# Computational notebook: an antibody Fv against *Intestinibaculum porci* recombinase

Target, a recombinase from *Intestinibaculum porci* (possibly one domain of it): MDKEYHLDRYFDFSQYSEDFFEEEGHQDILDDYKEYLEEFTLELEKSLKPKTIARHLFNVSFYLIDYCLFYSGDDLEGSLSLGNLDDFFGRWYQYKCMWSTPTSVKQTIAGLKKFYKVMLAHGHIDNEHYDDFIDTIKEYKDDWAIAMAEFNTPKDDFWW

Starting antibody, heavy chain (HC) then light chain (LC), each numbered sequentially: VH: EVQLVESGGGLVQPGGSLRLSCAASGFTIYDYEMHWVRQAPGKGLEWVASINVRMGKTSYADSVKGRFTISADTSKNTAYLQMNSLRAEDTAVYYCAREDNNVDEDKDGNDAFAYWGQGTLVTVSS VL: DIQMTQSPSSLSASVGDRVTITCRASQSIGNALAWYQQKPGKAPKLLIYSASNLQSGVPSRFSGSRSGTDFTLTISSLQPEDFATYYCQQIYYSEATFGQGTKVEIK

A model of the two together, with the target as the first chain:
């Protein structure tokens, strides 16, 4: 019997085709992320409006799947690392996402905090992982916002 | 400091047109959903229209569909409301407002309109 | 098409009174409800977002709560500066509809 996913109401997960994930290990990680995002969606539906749920799902999946899985080759535990968070927010997001702004950095951080809180509540990460993530955010978030603002500021218009 | 300043209100005859402007400062309208809300004299608040510039999405109240057009110019950081075929019942103070977008990591994500302009009066009368 | 039914339409109270204003949504909207204060000749001011979250700079005597589709704004001890009209607003959909308002008059 096919499982109905609530996340499909807000986010097109089918954009991640199986042909794109033929390498060993990637499909298993992607399947895990889908279940995690479903748990996340069910929690968000308790109180949040549809367009906010959609925004969180887009931002969180962009970090977890487009960056952590496809670019960095990492699973949920690896996604919490300083190395991945700093490379994403400090470099990769700016270059790979032409619509990114200092505001979208803050929105993605907000989504990730909610997501990992759900992961903690469901036992997919422990308190040490969660606390380390929160500490990383506190230490680096202002630097990431400043870096994005500087990237967005036109000095020579050849980028824009 | 976030500021919204409406302009373009005035006296117009029924069937006429006006264009309202909402000049924003302290943020880029590209990142936010912008709204027009009106208030007829002695009456309550009525939502009119919204635009999400990043997503290219607009929405309108049924009372203004086909007559009003919301738009934005990111280079001027300004939202606009083009009002055509004006009627007496369109007489109101028109506010622009910014819908917040949950940038506070410690708060719930059901953002509301935290920033409003002071309004511009539109009077539709012969 | 979400209808917001706000009550009462007006009330009079003394300084120090507890004041309660209610708003009912015609369908489930989760916590996607805001409360605004408006004084004569001024733009609305956000008090409560997401049903119960106090906006920065708003006095703690204001609070919001939800029970299903019923929402409540409470002023725990009315102050002279709280003379105003109060509006609820659903923010669940882009067509963000308002309640009809509650005028609070202070004796």
């Amino acid at each position: 019997m096919d499982k109905e996913y609530h996340l499909d109401r807000y986010f097109d997960f089918s954009q991640y085709s199986e042909d794109f994930f033929e390498e060993e290990g990637h499909q298993d990680i992607l399947d895990d992320y889908k279940e995690y995002l479903e748990e996340f969606t069910l929690e968000l539906e308790k109180s949040l409006k549809p367009k906010t749920i959609a925004r969180h799902l887009f931002n969180v999946s962009f970090y977890l799947i487009d960056y952590c899985l496809f670019y960095s080759g990492d699973d949920l535990e690896g996604s919490l690392s300083l190395g991945n968070l700093d490379d994403f927010f400090g470099r990769w997001y700016q270059y790979k996402c032409m619509w990114s702004t200092p505001t979208s950095v803050k929105q993605t951080i907000a989504g990730l905090k909610k997501f990992y809180k759900v992961m903690l509540a469901h036992g997919h990460i422990d308190n040490e992982h969660y606390d380390d993530f929160i500490d990383t955010i506190k230490e680096y978030k202002d630097d990431w916002a400043i870096a994005m603002a500087e990237f967005n500021t036109p000095k020579d218009d050849f980028w824009w | 400091e976030v500021q919204l300043v409406e302009s373009g209100g005035g006296l117009v005859q029924p069937g006429g047109s006006l264009r309202l402007s909402c000049a924003a400062s302290g943020f880029t309208i590209y990142d936010y959903e912008m709204h027009w809300v009106r208030q007829a004299p002695g009456k309550g608040l009525e939502w009119v229209a919204s635009i999400n510039v990043r997503m290219g999405k607009t929405s309108y109240a049924d009372s203004v569909k086909g007559r009003f057009t919301i738009s934005a110019d990111t280079s001027k950081n300004t939202a606009y409301l083009q009002m055509n075929s004006l009627r007496a019942e369109d007489t109101a103070v028109y506010y622009c407002a910014r819908e917040d977008n949950n940038v506070d990591e410690d708060k719930d994500g059901n953002d509301a309109f935290a920033y409003w302009g002071q309004g511009t009066l539109v009077t539709v009368s012969s | 098409d979400i209808q917001m039914t706000q009550s009462p339409s007006s009330l009079s109270a003394s300084v120090g009174d507890r004041v309660t204003i209610t708003c009912r949504a015609s369908q489930s909207i989760g916590n996607a409800l805001a409360w605004y204060q408006q004084k004569p000749g001024k733009a609305p001011k956000l008090l409560i977002y997401s049903a119960s979250n106090l906006q920065s700079g708003v006095p703690s005597r204001f609070s919001g709560s939800r029970s299903g589709t019923d929402f409540t704004l409470t002023i725990s001890s009315l102050q002279p500066e709280d003379f105003a009209t109060y509006y609820c607003q659903q923010i669940y959909y882009s067509e963000a509809t308002f309640g009809q308002g509650t005028k609070v008059e202070i004796k």

Both the structures and the outcomes below are computational predictions, judged at the modelled binding interface; nothing here was measured.

## CDR-H1 and CDR-H3 facing Lys51 and Lys49

Mutant 1 combined the HC substitutions E33K, N101K and V103I. It is computed to be strongly unfavorable, so the starting design remained the baseline. There, HC Glu33 formed a salt bridge with target Lys51, HC Asn101 sat loosely near Arg55, Thr103 and Gln107, and HC Val103 packed against Lys106 and Gln107. The mutant gave no reliable pose. A likely factor is charge: Lys33 would meet Lys51 with a like charge.

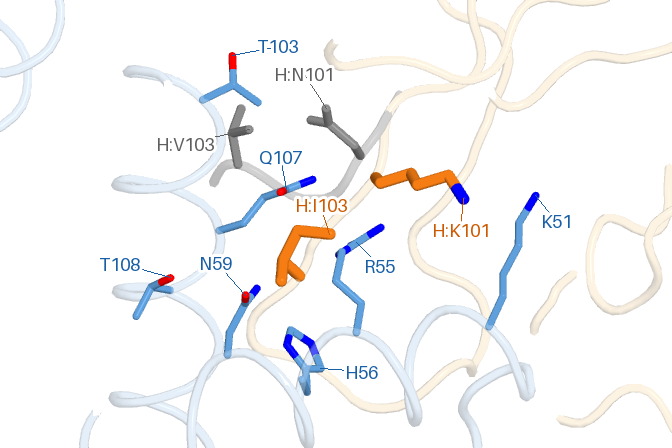
HC N101K and V103I laid onto the earlier pose, with old side chains in gray, new ones in orange and target residues, including Arg55, Thr103 and Gln107, in blue. Each close-up shows one of several predicted models, with close polar atoms joined by dashes; the text counts only contacts that most of the models share.

Mutant 2 carried HC E33R, N102M and D108F. By the model it is far less likely to bind, and the baseline was kept. HC Asn102 had only grazed target Arg55, and HC Asp108 only Lys114, so the clearest contact at stake was again the Glu33–Lys51 salt bridge. Arginine's positive charge cannot replace it, which may explain part of the loss. The new contacts could not be placed with confidence.

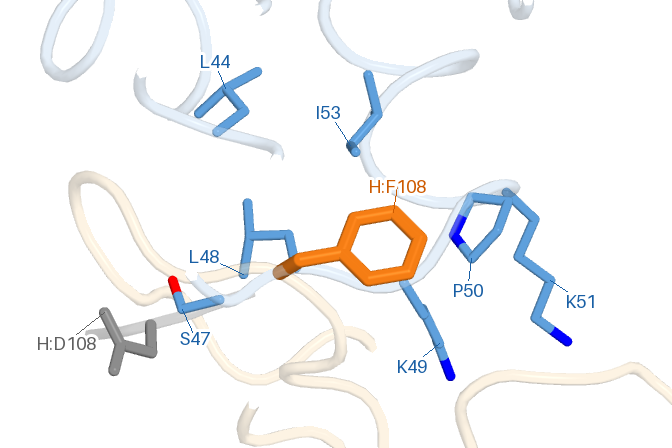
HC D108F laid onto the earlier pose, near target Leu48, Lys49 and Pro50.

Mutant 3 brought together HC D31A, E33K and N110W. The predicted effect is strongly negative; the baseline did not change. HC Asp31 had hydrogen-bonded to and packed on target Thr101 and Thr103, while the HC Asn110 side chain had hydrogen-bonded to the backbone of Ser47 and Lys49 and packed on Leu48. Alanine cannot make Asp31's side-chain hydrogen bonds, a plausible contributor alongside the charge reversal at 33. No dependable pose shows what replaced them.

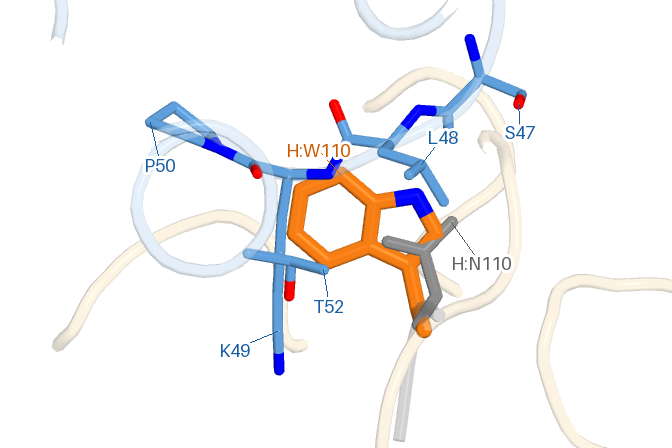
HC N110W laid onto the earlier pose, with target Ser47, Leu48 and Lys49 among the residues drawn.

## CDR-H3 and CDR-L3 around Lys49 and Pro50

Mutant 4 joined HC V103M and G109A to LC Y92R. Together they are computed to be favorable, and this mutant became the baseline. The pose shifted: HC Met103 packed on target Thr103 instead of Lys106 and Gln107, and the backbone hydrogen bond at HC 109 moved from Thr52 to Lys49. LC Arg92 still packed on Lys49 and Pro50, as the tyrosine had. HC Arg54 gained packing on Phe58 and a hydrogen bond to the backbone of Trp99, but lost its bond to Gln107. With so much moving at once, the contacts do not single out a cause.

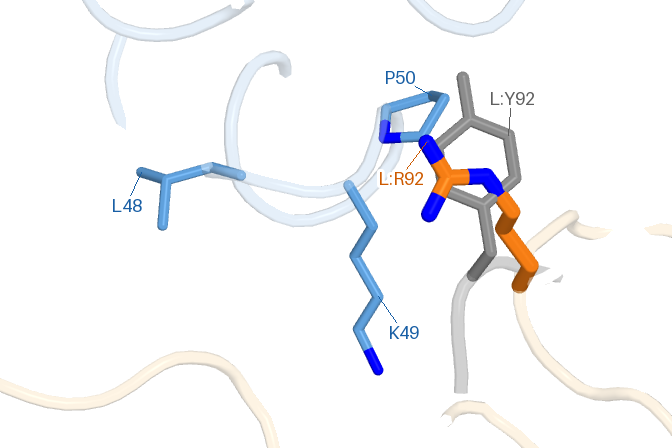
LC Y92R beside target Leu48, Lys49 and Pro50.

Mutant 5 tested HC R54K, N101W and K107T. It is less likely to bind, by the model, and was not carried forward. HC Arg54 had packed on target Phe58, Trp99 and Ser104 and hydrogen-bonded to Thr101 and the Trp99 backbone; Lys54 kept only the Phe58 packing and added a hydrogen bond to Gln107. HC Trp101 did pack on Arg55 and Gln107, and HC Thr107 merely came near Lys114. Lysine's smaller polar group may serve this site less fully than arginine's.

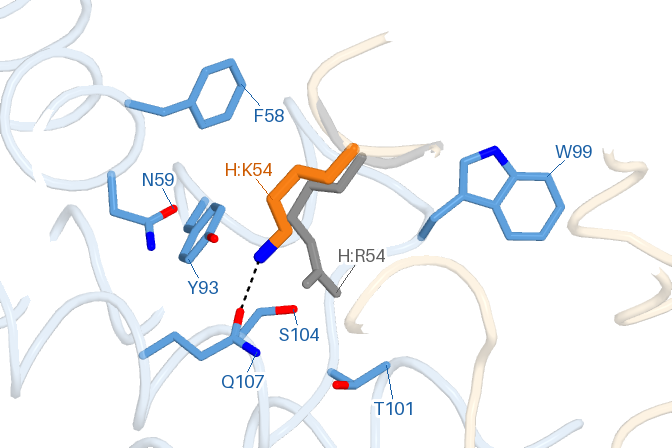
HC R54K near target Phe58, Trp99, Thr101 and Gln107.

Mutant 6 paired HC K107T and A109P with LC I91F. This set is predicted to be advantageous and became the new baseline. HC Pro109 kept the backbone hydrogen bond to target Lys49 and added packing on Thr52; LC Phe91 packed on Lys49, which isoleucine had only grazed. HC Thr107, like the lysine before it, had no steady contact. New salt bridges linked HC Glu99 and Asp111 to Arg55, and HC Asp108 to Lys49. This better pairing of opposite charges may have helped, though no single substitution can be credited.

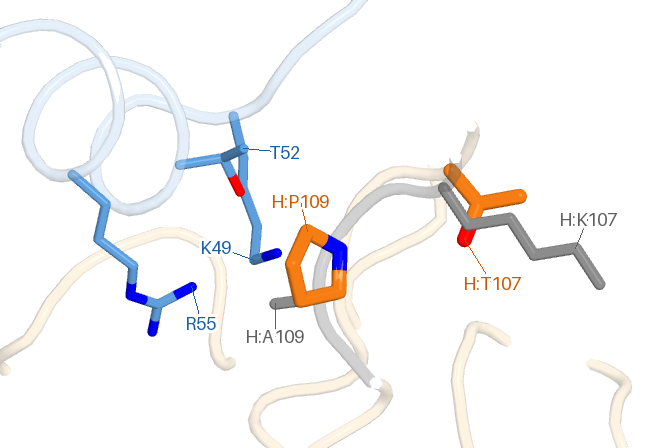
HC A109P and K107T near target Lys49, Thr52 and Arg55.

## CDR-H1, CDR-H2 and the outer contacts

Mutant 7 contained HC D31N, HC E105F and LC S94Y. It is predicted to be severely damaging, leaving the baseline in place. HC Asn31 kept a hydrogen bond to target Thr101 but lost the one to Thr103 and the packing on both threonines. HC Phe105 only approached Lys114, and LC Tyr94 packed on Glu4 and Lys51 while losing serine's side-chain hydrogen bond to Glu4. HC Arg54 also left Trp99 and Thr101. Removing negative charge at HC 31 and 105 may have weakened the fit to this basic surface.

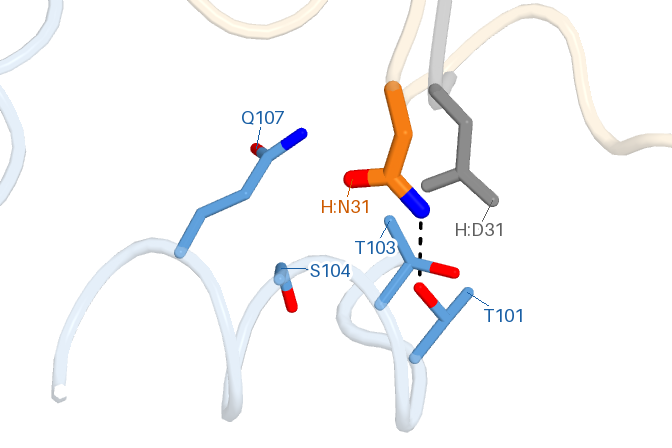
HC D31N near target Thr101, Thr103, Ser104 and Gln107.

Mutant 8 held HC Y30I, E105K and D111T. The computed effect is strongly unfavorable, and the baseline stood. HC Ile30 still packed on target Trp99, so that contact survived. HC Asp111, however, had packed on Lys49 and bridged Lys49 and Arg55; Thr111 made no steady contact. The HC Glu99–Arg55 salt bridge and LC Phe91 packing disappeared too. Loss of acidic partners for the target's basic residues is a reasonable explanation.

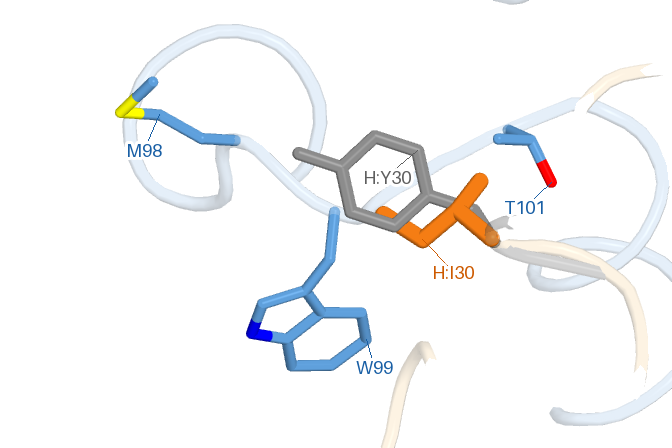
HC Y30I beside target Met98, Trp99 and Thr101.

Mutant 9 introduced HC E33R, HC M103F and LC S94A. By the model it is much less likely to bind; the baseline was retained. Before the change, HC Glu33 bridged target Lys51, HC Met103 packed on Gln107, and LC Ser94 hydrogen-bonded to Glu4 through both backbone and side chain. No trustworthy pose followed. Arg33 would again set positive charge against Lys51, and Ala94 would lack a side-chain hydrogen bond.

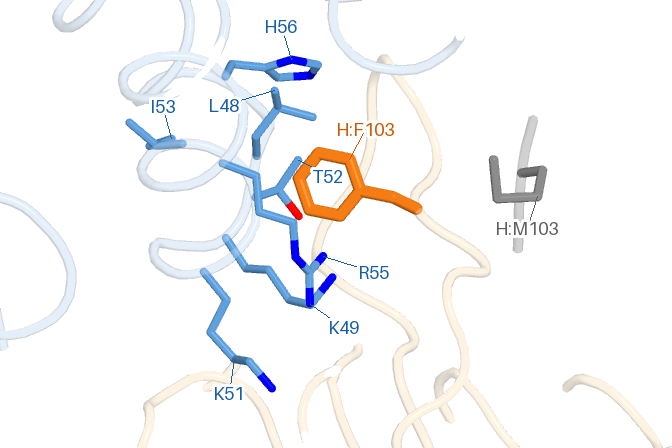
HC M103F laid onto the earlier pose, with target Lys51, Thr52, Arg55 and His56 among the residues drawn.

Mutant 10 comprised HC Y30R, HC K57I and LC Y93K. The predicted effect is negative, so it was set aside. HC Arg30 gained a hydrogen bond to the backbone of target Met98 and packed on Trp99 and Thr101. HC Lys57, though, had formed a salt bridge with Glu4 despite nearby Arg9, and Ile57 packed on His6 instead. LC Lys93 lost tyrosine's packing on Glu4 and Pro50, and LC Ser94 lost its bonds to Glu4. The weaker hold on Glu4 may have outweighed the gain at 30.

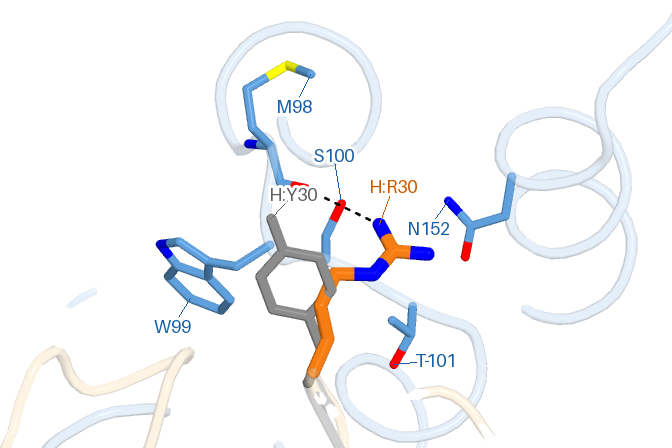
HC Y30R near target Met98, Trp99, Ser100 and Thr101.

## CDR-L3 at Lys3 and CDR-H3 at Thr52

Mutant 11 united HC D104N with LC R92Y and E95D. It is computed to be favorable and replaced the baseline. LC Tyr92 packed on target Lys49 and Pro50 just as Arg92 had. LC Asp95 formed a salt bridge with Lys3, where glutamate had made no steady contact, although Glu4 lay close with a like charge. HC Asn104 brushed His56, Ala110 and Lys114. The new Lys3 bridge is a plausible benefit, but the three substitutions were not separated.

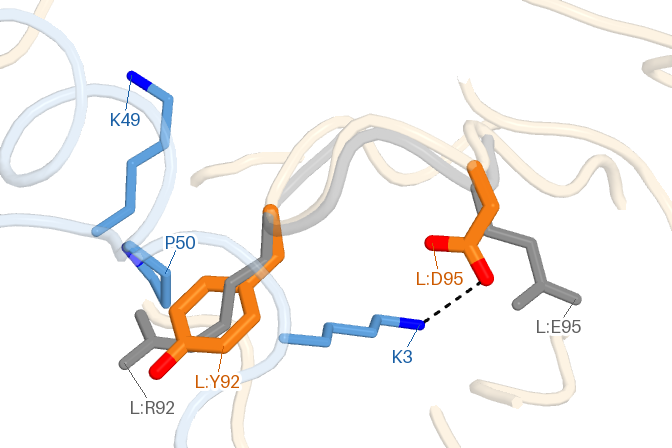
LC R92Y and E95D near target Lys3, Lys49 and Pro50.

Mutant 12 made the HC substitutions D31S, M103I and D108N. It is predicted to be highly damaging, and the baseline held. HC Ser31 hydrogen-bonded only to target Thr101. HC Ile103 packed on Lys106 and Gln107 but gave up Met103's contacts with Thr52, Arg55 and His56. HC Asn108 kept packing on Leu48 but lost the Lys49 salt bridge and the hydrogen bonds to Thr52 and the Lys49 backbone. Losing two negative charges near a basic surface probably contributed.

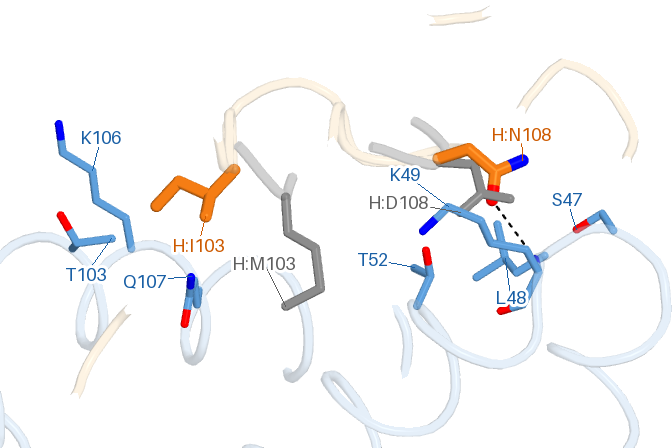
HC M103I and D108N near target Leu48, Lys49, Thr52, Lys106 and Gln107.

Mutant 13 altered HC R54F, E99I and P109L. By the model it is less likely to bind than the baseline, which was kept. HC Phe54 packed widely, on target Arg55, Phe58, Asn59, Trp99 and Ser104, but lost arginine's side-chain hydrogen bonds. HC Ile99 could not maintain the salt bridges to Lys51 and Arg55. HC Leu109 preserved the Thr52 packing and Lys49 backbone bond, even adding one to Thr52. The lost polar and charged contacts may have outweighed the extra packing.

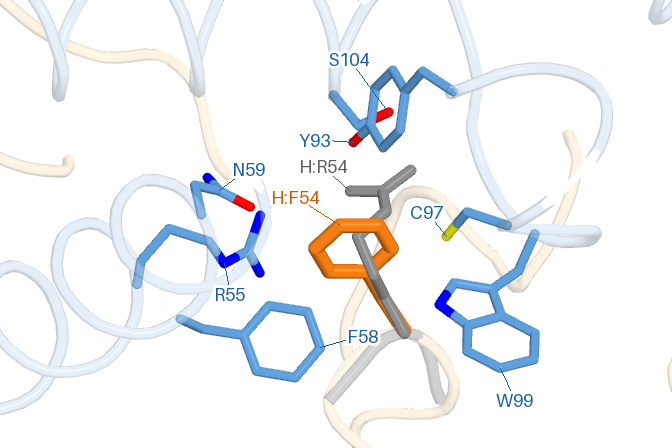
HC R54F near target Arg55, Phe58, Asn59, Trp99 and Ser104.

## HC Glu105 and the light-chain aromatics

Mutant 14 bore HC E99D, N101G and E105R. Its predicted effect is strongly negative; nothing was carried forward. HC Asp99 retained the salt bridges to target Lys51 and Arg55. HC Gly101 lost asparagine's contacts with Arg55 and Gln107, while Arg105 lost glutamate's salt bridge with Lys113 and its packing there and on Ala110. Placing positive charge near Lys113 and Lys114 is a likely liability.

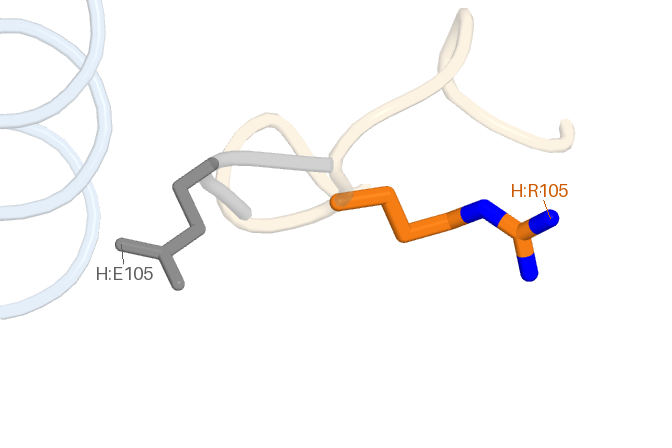
HC E105R with the old binder laid onto the new pose, where no target residue is close enough to be drawn.

Mutant 15 mixed HC D31K with LC Y92H and Y93W. It is computed to be strongly unfavorable, and the baseline was unchanged. The substitutions touched HC Asp31's contacts with target Thr101 and Thr103, LC Tyr92's packing on Lys49 and Pro50, and LC Tyr93's packing on Lys3, Glu4 and Pro50. The mutant's pose was too uncertain to show which losses mattered.

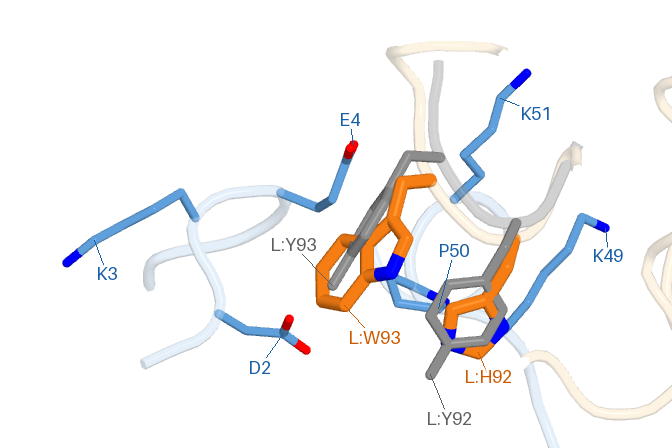
LC Y93W and Y92H near target Lys3, Glu4, Lys49 and Pro50.

Mutant 16 assembled HC E105K, LC F91Q and LC Y92E. It is far less likely to bind, by the model, and the baseline remained. HC Lys105 lost glutamate's salt bridge with target Lys113. LC Gln91 exchanged packing on Lys49 for a backbone hydrogen bond, and LC Glu92 packed only on Pro50. HC Asp108 also lost its Lys49 salt bridge. Reversed charge at HC 105 and reduced aromatic packing may both have contributed.

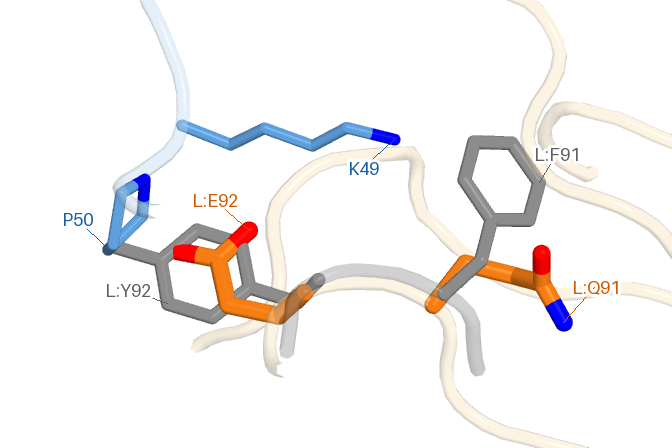
LC Y92E and F91Q near target Lys49 and Pro50.

The overall best was therefore mutant 11, predicted to be far better than the starting design: VH: EVQLVESGGGLVQPGGSLRLSCAASGFTIYDYEMHWVRQAPGKGLEWVASINVRMGKTSYADSVKGRFTISADTSKNTAYLQMNSLRAEDTAVYYCAREDNNMNEDTDPNDAFAYWGQGTLVTVSS VL: DIQMTQSPSSLSASVGDRVTITCRASQSIGNALAWYQQKPGKAPKLLIYSASNLQSGVPSRFSGSRSGTDFTLTISSLQPEDFATYYCQQFYYSDATFGQGTKVEIK

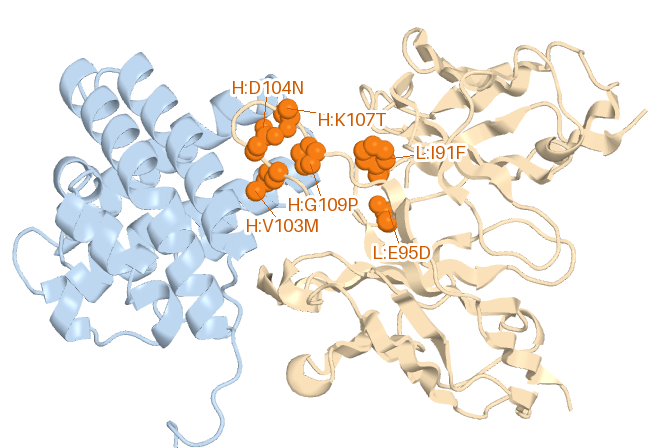
The whole final complex, with the target pale blue, the binder pale orange and the side chains that differ from the start as orange spheres.

## What this target wants from a binder

The predictions favor acidic side chains against the target's basic surface. HC Glu33 faces Lys51, HC Glu99 faces Lys51 and Arg55, HC Glu105 faces Lys113, and HC Asp108 and Asp111 reach Lys49. Every set placing lysine or arginine at HC 33 or 105 fared far worse, though always with other substitutions. HC Asp31 belongs with Thr101 and Thr103; sets replacing it with alanine, asparagine, serine or lysine all did far worse.

HC Arg54 appears to suit the Phe58–Trp99–Thr101 area by combining packing with hydrogen bonds, which neither lysine nor phenylalanine fully matched. At HC 103, methionine appeared in the favorable sets, and isoleucine and phenylalanine only in unfavorable ones. HC Pro109 adds packing on Thr52.

On the light chain, aromatics at 91, 92 and 93 suit Lys49, Pro50 and the Lys3–Glu4 stretch, while Ser94 bonds to Glu4 and Asp95 pairs with Lys3. Arginine at 92 was tolerated in one favorable set, so positive charge is not excluded everywhere. HC Lys57 likewise suits acidic Glu4. The main things to avoid are positive charge facing Lys51 or Lys113, and loss of the acids that hold Lys49 and Arg55. Because substitutions were tested in groups, these remain predicted preferences, not isolated effects.